The target is an ATP-grasp domain-containing protein from Actinomycetes.

Target sequence: MAKQYEIRLTVVDTAMFAVRIDAGSVAAQQDWRRDYPSLRYSLVEVADDVRAAVTTLMAALDLRFAAIDFVVDHDERWTFLEVNPNGQWAWLEDATGAPIVSAIADALTREQR

Starting minibinder: QRRRLSRRLRKMARFVREGAKVYGGIDEAEVERVIESGDPRLFLRIVLRVFREMLSGDSSKRARFLRNILN

Folding the sequences together gives this model.
Amino acid sequence: MAKQYEIRLTVVDTAMFAVRIDAGSVAAQQDWRRDYPSLRYSLVEVADDVRAAVTTLMAALDLRFAAIDFVVDHDERWTFLEVNPNGQWAWLEDATGAPIVSAIADALTREQR
Amino acid sequence: QRRRLSRRLRKMARFVREGAKVYGGIDEAEVERVIESGDPRLFLRIVLRVFREMLSGDSSKRARFLRNILN
């Protein structure tokens, strides 16, 4: 199964921000760390079945926040790579405008509501 | 046998037990040994195996699994 692109999904409570990451060079296609400047970022929708699975995972892990990595093949099938409860997100917001900081701030104050 | 898992581990235990009922690649006996161990790292590994099955698996199995978890 050949990789078409990768996804970094940032989850904050029920909010999900899927950033598609395309490698711009052969080196980056093998490993992003080989050529960060070639990477291209865009926001994409999360399909309902993936959203339901991720919601269930977060509940099972009792997590409010996580970064989840996927690879996506040419049939648009998402394959899970890893989950990181402390994953970095600022560069994704910088690159795409995804309002991750606002979602985190809302989550931190949500118990007052 | 220890019956009082933390809240977090109890949530994981329910998830992996229901996953093992639906996904044949997840061994029920292994799940029970992990739950008895109480080891969070072993729990996490099986949780992630179930999650991988949910993403790659048959949509009807995923729907059955989700129904079971909500009940």
């Amino acid at each position: 199964m050949a990789k078409q692109y990768e996804i970094r999904l940032t989850v904050v409570d029920t909010a999900m921000f899927a950033v598609r990451i395309d490698a711009g060079s052969v080196a980056a296609q093998q490993d992003w760390r080989r050529d960060y400047p070639s990477l291209r970022y865009s926001l994409v929708e999360v399909a309902d079945d993936v959203r339901a699975a991720v919601t269930t995972l977060m509940a099972a892990l009792d997590l409010r926040f996580a970064a989840i990595d996927f690879v996506v093949d040419h049939d648009e099938r998402w394959t899970f790579l890893e989950v990181n409860p402390n994953g970095q997100w600022a560069w994704l917001e910088d690159a795409t405008g995804a309002p991750i900081v606002s979602a985190i701030a809302d989550a931190l104050t949500r118990e007052q509501r | 046998q220890r019956r009082r898992l933390s809240r977090r581990l109890r949530k994981m235990a329910r998830f992996v037990r229901e996953g093992a009922k639906v996904y044949g690649g997840i061994d029920e006996a292994e799940v029970e040994r992990v739950i008895e161990s109480g080891d969070p790292r072993l729990f996490l590994r099986i949780v992630l195996r179930v999650f991988r099955e949910m993403l790659s698996g048959d949509s009807s199995k995923r729907a059955r699994f989700l129904r079971n978890i909500l009940n």

All structures here are computed, and every statement about binding is a prediction drawn from a modeled interface rather than a measurement.

## Variant 1: R52K

R52K is predicted to leave binding essentially unchanged. Arg52, in the binder's third helix, only grazes the target's Phe80, and lysine keeps the positive charge while making no lasting contact. Elsewhere, binder Arg7 gains a salt bridge to target Asp62, with no clear net benefit. The starting design stays in place.

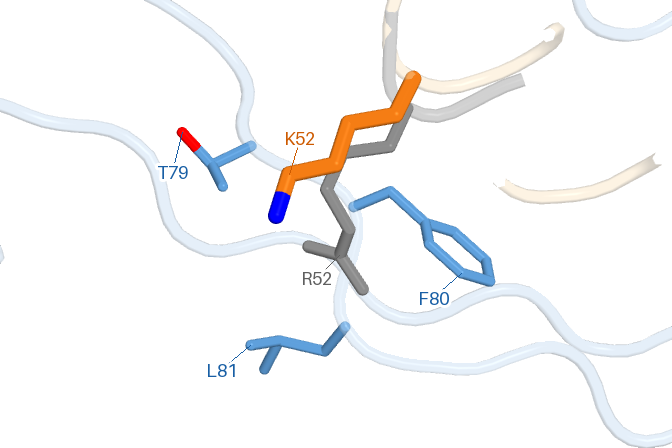
R52K near target Thr79, Phe80 and Leu81, with the old side chain in gray, the new one in orange and target residues in blue. These views use one predicted model apiece and draw its polar contacts as dashes; the text follows the consensus of the predictions, so the two can differ.

## Variant 2: L55E

Changing the binder to carry L55E is predicted to diminish binding sharply. Leu55, also in helix 3, rests against the target's Val50, Phe70 and Phe80, and with glutamate there the binder has no reliable modeled placement. Burying a carboxylate among these hydrophobic side chains would strip away its water with nothing to balance the charge, which likely explains the drop. Leucine stays.

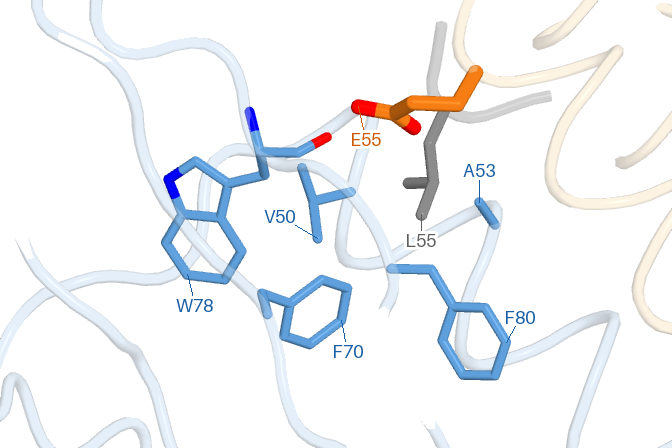
L55E overlaid on the earlier design's pose, beside target Val50, Phe70, Trp78 and Phe80.

## Variant 3: F15Y

F15Y is predicted to boost binding. In helix 1 of the binder, tyrosine lies against target Thr56 and Ala60 just as phenylalanine did, so its local contacts don't explain the gain.

The differences appear farther away: binder Leu66 picks up target Ala52 and binder Leu70 reaches target Thr56, while binder Leu55 loses touch with target Phe80. The added hydroxyl may shift how the binder sits on the target's helix. This variant becomes the best design so far.

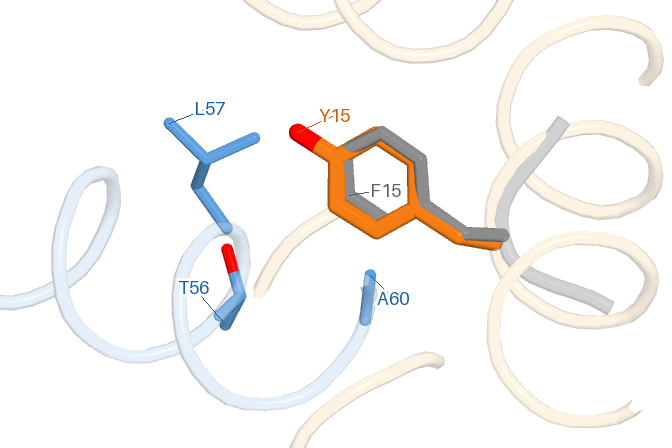
F15Y beside target Thr56, Leu57 and Ala60.

## Variant 4: R8N + F51W

Together, R8N + F51W are predicted to diminish binding severely. Binder Arg8, in helix 1, had hydrogen bonded to the backbone of target Leu61 and leaned on target Asp62. Binder Phe51, in helix 3, had nestled among the target's Ala53, Val54, Leu57, Phe70 and Phe80, between a helix and the neighboring strands.

The variant yields no dependable bound structure. Asparagine may be too short to replace arginine, and tryptophan too bulky for the pocket, but the two effects can't be separated. Neither mutation is kept.

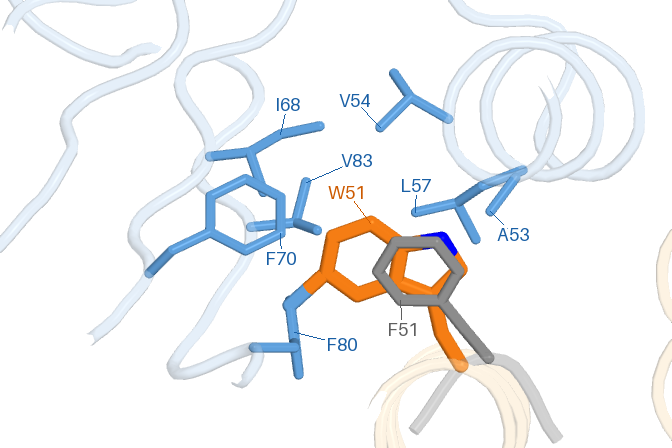
F51W among target Ala53, Val54, Leu57, Phe70 and Phe80.

## Variant 5: R8V + M54W

With R8V + M54W, predicted binding is greatly diminished, and the model cannot place the binder with confidence. Valine has no side-chain donor to replace binder Arg8's hydrogen bond to target Leu61. In helix 3, binder Met54 had touched target Ala53, and a rigid tryptophan could crowd that close approach. Either change might be responsible, and both are dropped.

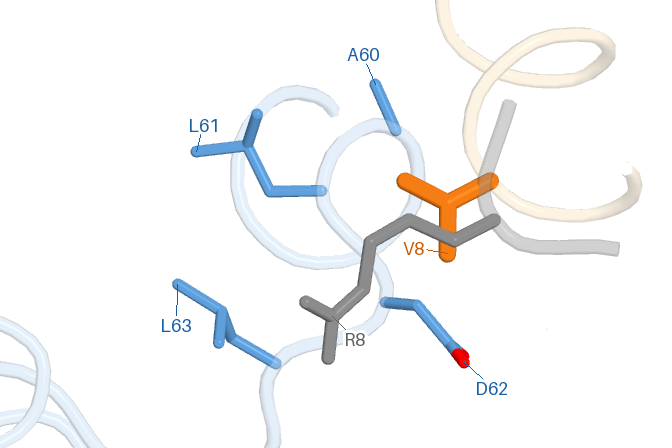
R8V near target Ala60, Leu61, Asp62 and Leu63.

## Variant 6: R8W + L55Y

The pair R8W + L55Y is predicted to diminish binding by a wide margin, leaving the bound arrangement uncertain. Tryptophan removes binder Arg8's positive charge from beside target Asp62. Tyrosine puts a larger ring with a polar tip where binder Leu55 met target Phe70.

Each variant that replaces Arg8 also alters the hydrophobic face of helix 3, so these results don't establish that the arginine is essential. The F15Y design remains the best so far.

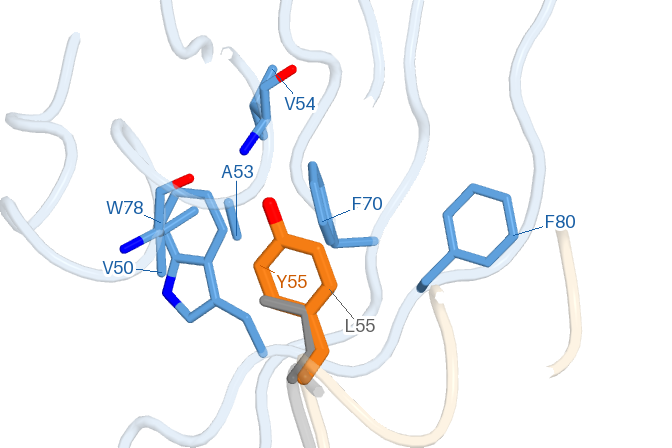
L55Y superimposed on the earlier design's pose, with target Val50, Phe70, Trp78 and Phe80.

## Variant 7: E18A + Y23F + L66Y

E18A + Y23F + L66Y is predicted to boost binding. Binder positions 18, in helix 1, and 23, in a loop, make no stable contact with the target before or after. In helix 4, binder Leu66 had touched target Ala52 and Thr56. Tyrosine keeps the Ala52 contact and adds a hydrogen bond to the backbone of target Ala53.

Binder Tyr15 also reaches target Leu57 and binder Leu55 regains target Phe80, while binder Ile69 and Leu70 slip off target Thr56. The new hydrogen bond is a plausible contributor, since small alanines leave a helix backbone fairly accessible, but Tyr66 is not tested alone. All three mutations carry forward.

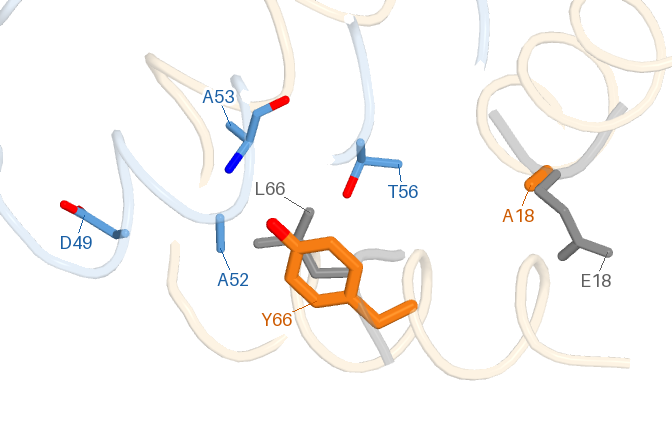
L66Y and E18A, shown with target Asp49, Ala52, Ala53 and Thr56.

## Variant 8: Q1N + L44T + M54L

Combining Q1N + L44T + M54L brings a predicted boost in binding. The binder's first residue stays clear of the target, and Thr44 in helix 3 gives up leucine's faint contact with target Leu61. Binder Leu54 sits against target Ala53 as methionine did, and binder Ile69 returns to target Thr56.

Leucine is less flexible than methionine and may hold a fitting shape more readily, though these modest contact changes don't single out a cause. The trio joins the best design so far.

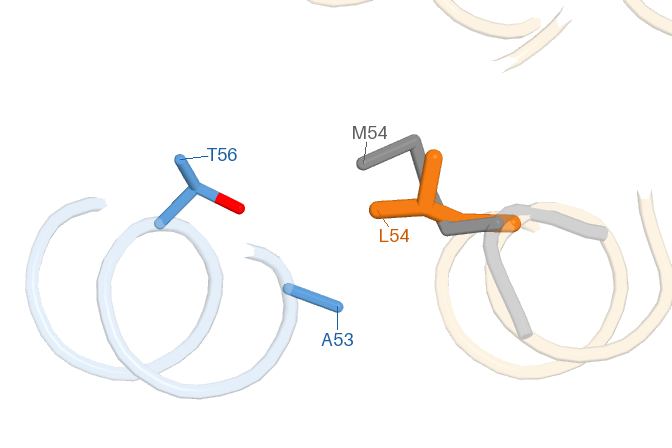
M54L next to target Ala53 and Thr56.

## Variant 9: R62F

R62F is predicted to diminish binding substantially. Binder Arg62, in helix 4, had formed a salt bridge with target Asp49. Phenylalanine instead settles against target Ala52 and Ala53, and binder Tyr66 loses its backbone hydrogen bond. The added hydrophobic contact apparently cannot make up for the lost polar interactions, so arginine is retained.

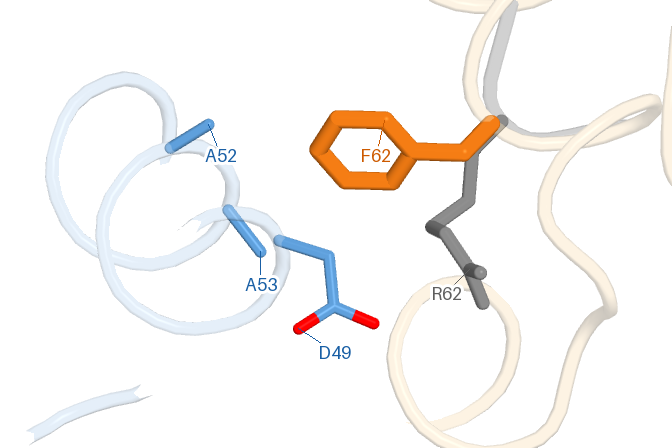
R62F beside target Asp49, Ala52 and Ala53.

## Variant 10: Y15L + I69W

For Y15L + I69W, the prediction is diminished binding. Binder Tyr15 had spanned target Thr56, Leu57 and Ala60, whereas leucine reaches only Ala60. In helix 4, Trp69 touches target Thr56 just as isoleucine did. Binder Phe65 also gains a contact with that threonine, but binder Leu48 loses target Val83.

Reduced coverage at position 15 is a reasonable explanation, although the tryptophan may share the blame. Both mutations are set aside.

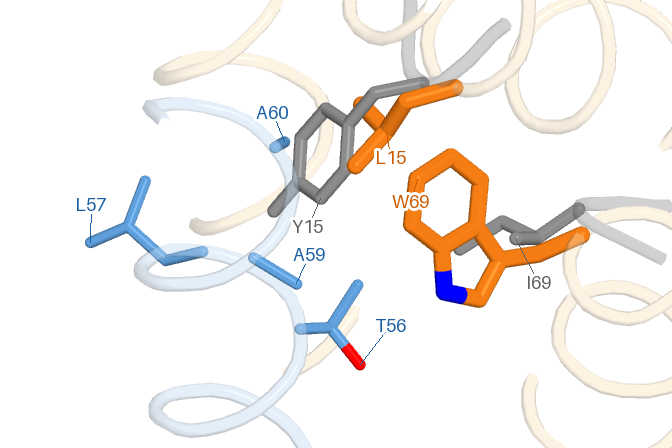
Y15L and I69W along target Thr56, Leu57, Ala59 and Ala60.

## Variant 11: F51L

On its own, F51L is predicted to diminish binding drastically. Binder Phe51 had filled the pocket lined by target Ala53, Val54, Leu57, Phe70 and Phe80, and with leucine no convincing complex emerges. Hydrophobicity alone seems insufficient here. The pocket probably needs the size and flat shape of a phenyl ring, which can also pack against the target's own aromatic rings. Phe51 stays.

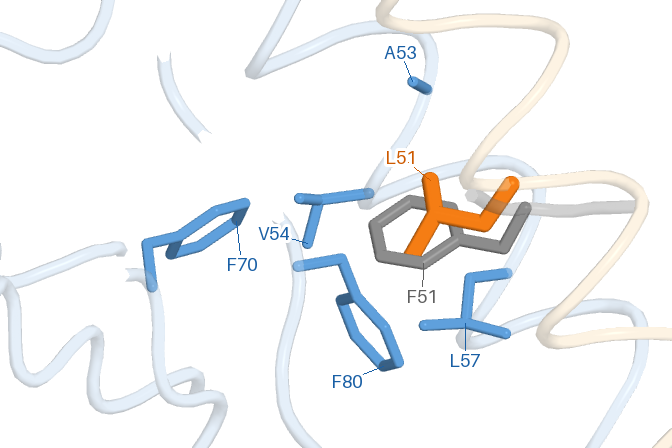
F51L surrounded by target Ala53, Val54, Leu57, Phe70 and Phe80.

## Variant 12: R62L

Predicted binding is steeply diminished by R62L. The binder loses its salt bridge to target Asp49, leucine finds no lasting contact in its place, and binder Ile69 comes away from target Thr56. Both an aromatic and an aliphatic replacement have now fared poorly, which suggests that arginine's charge and reach are what count. The mutation is discarded.

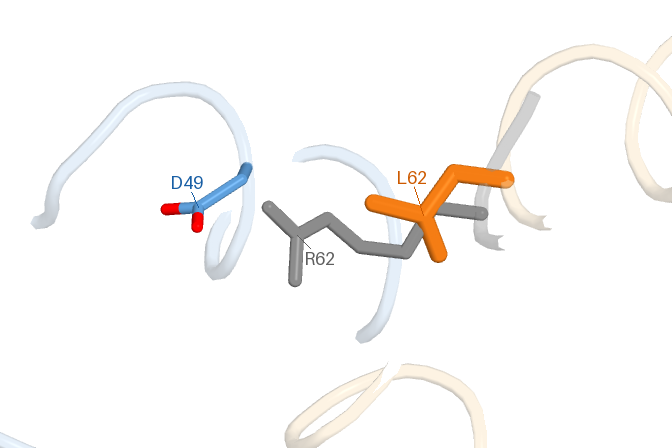
R62L near target Asp49.

## Variant 13: G24P

G24P makes no appreciable difference to predicted binding. This binder loop position has no sustained contact with the target as either glycine or proline. Proline restricts the backbone far more, yet the loop seems to tolerate it. The best design so far keeps its glycine.

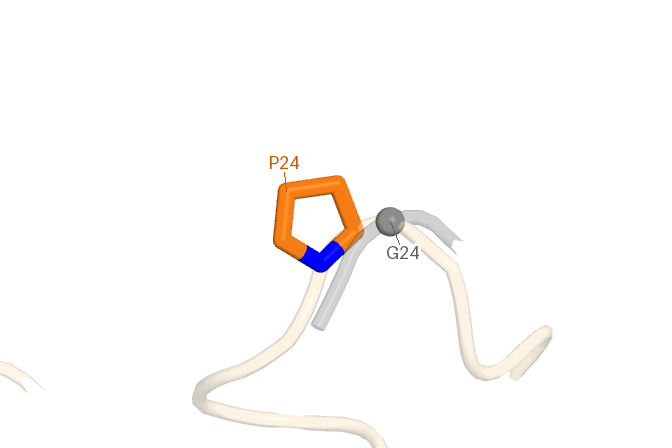
G24P, with no target residue close enough to be drawn.

## Variant 14: L55I + I69L

The exchange L55I + I69L is predicted to boost binding. Binder Leu55 had touched target Val50, Phe70 and Phe80. Isoleucine keeps Phe70 and trades the others for target Trp78. Binder Leu69 rests on target Thr56, as isoleucine did before it.

Both mutations preserve size and hydrophobicity while moving a branch in the side chain. The gain could reflect a better fit against the aromatic patch, leucine's greater preference for helices at position 69, or both. The pair is carried forward.

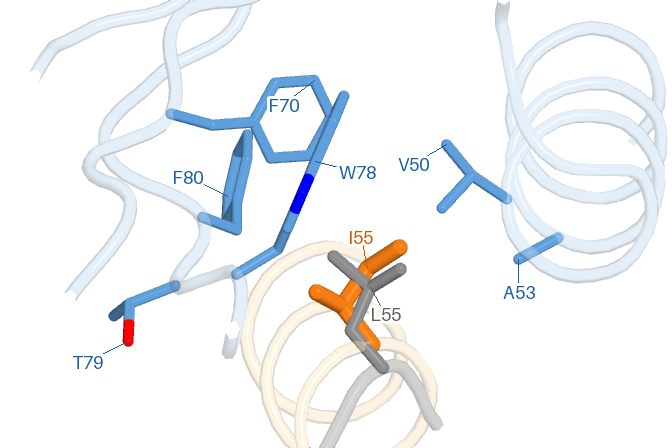
L55I beside target Val50, Phe70, Trp78 and Phe80.

## Variant 15: L48F + F51P + I55T

L48F + F51P + I55T is predicted to diminish binding heavily, and the model gives no trustworthy placement. All three lie on the contact face of binder helix 3, where Leu48 had met target Phe80 and Val83, Phe51 had filled its pocket, and Ile55 had touched target Phe70 and Trp78.

Proline removes the ring and tends to break helices, threonine adds polarity at a hydrophobic site, and phenylalanine adds bulk at position 48. Losing Phe51 could be enough, given F51L, so little can be concluded about the other two. None is kept.

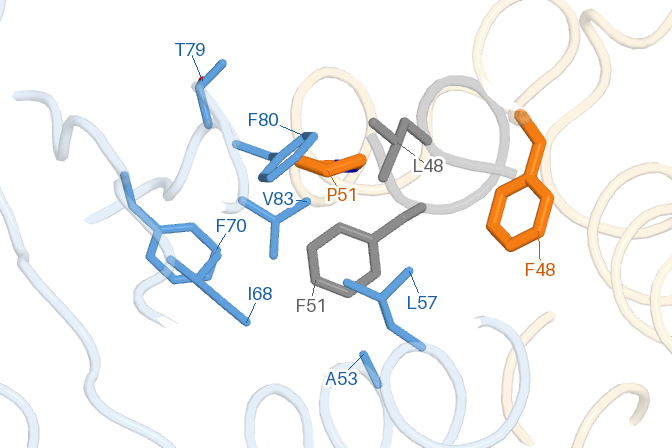
L48F and F51P placed on the earlier design's pose, near target Leu57, Phe70, Phe80 and Val83.

## Variant 16: F51E + Y66M

The predicted effect of F51E + Y66M is strongly diminished binding, with no well-defined complex. Glutamate puts a charge where binder Phe51 occupied a hydrophobic pocket. Binder Tyr66 had lain against target Ala52 and Thr56, and methionine cannot reproduce its hydrogen bond to the target's Ala53 backbone. The change at 51 is the likelier cause, though the pair doesn't prove it. Neither is adopted.

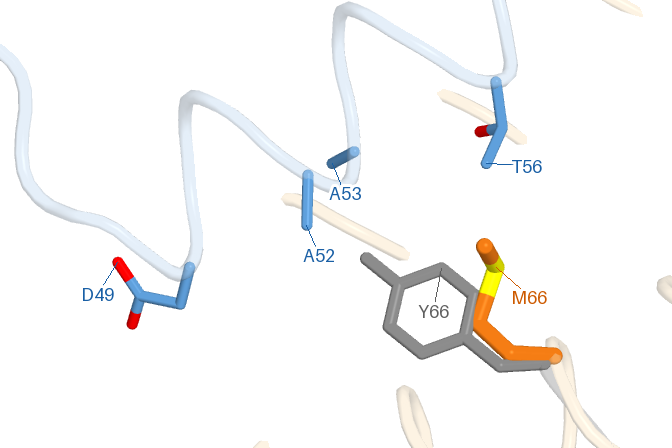
Y66M overlaid on the earlier design's pose, with target Asp49, Ala52, Ala53 and Thr56.

## What this target wants

The best design overall is variant 14, which carries Q1N + F15Y + E18A + Y23F + L44T + M54L + L55I + L66Y + I69L. It has a confidently modeled interface and is predicted to bind much better than the starting design.

Final sequence: NRRRLSRRLRKMARYVRAGAKVFGGIDEAEVERVIESGDPRLFTRIVLRVFRELISGDSSKRARFYRNLLN

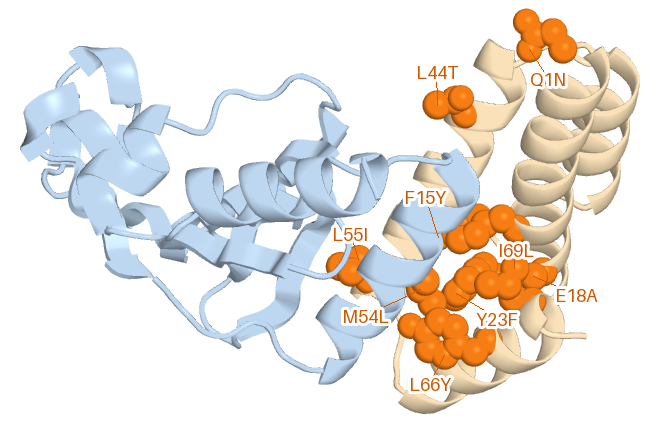
The whole final complex, with the target in pale blue, the binder in pale orange and side chains that differ from the start as orange spheres.

The predictions favor a hydrophobic face on binder helix 3, centered on Phe51 in the pocket between the target's helix and strands. Medium-sized aliphatic side chains surround it: binder Val47 on target Leu61, Leu48 on target Phe80 and Val83, Leu54 on target Ala53, and Ile55 on target Phe70 and Trp78. In the final model, binder Arg52 also hydrogen bonds to the backbone of target Phe80.

Along the target's helix, the favored binder has tyrosine at 15, covering Thr56, Leu57 and Ala60, and tyrosine at 66, bonding to the Ala53 backbone. Binder Leu69 adds packing on target Thr56. Salt bridges flank this surface, from binder Arg62 to target Asp49 and from binder Lys11 to target Asp62, though only the first is tested by mutation.

The clearest things to avoid, according to the predictions, are replacing binder Phe51, putting a negative charge at 55 and trading Arg62 for a hydrophobic residue. Bulky aromatics at 54 or 55 and replacements for Arg8 also look risky, but appear only in combinations. The gains come with subtler changes that keep the hydrophobic center and the salt bridge to target Asp49 intact.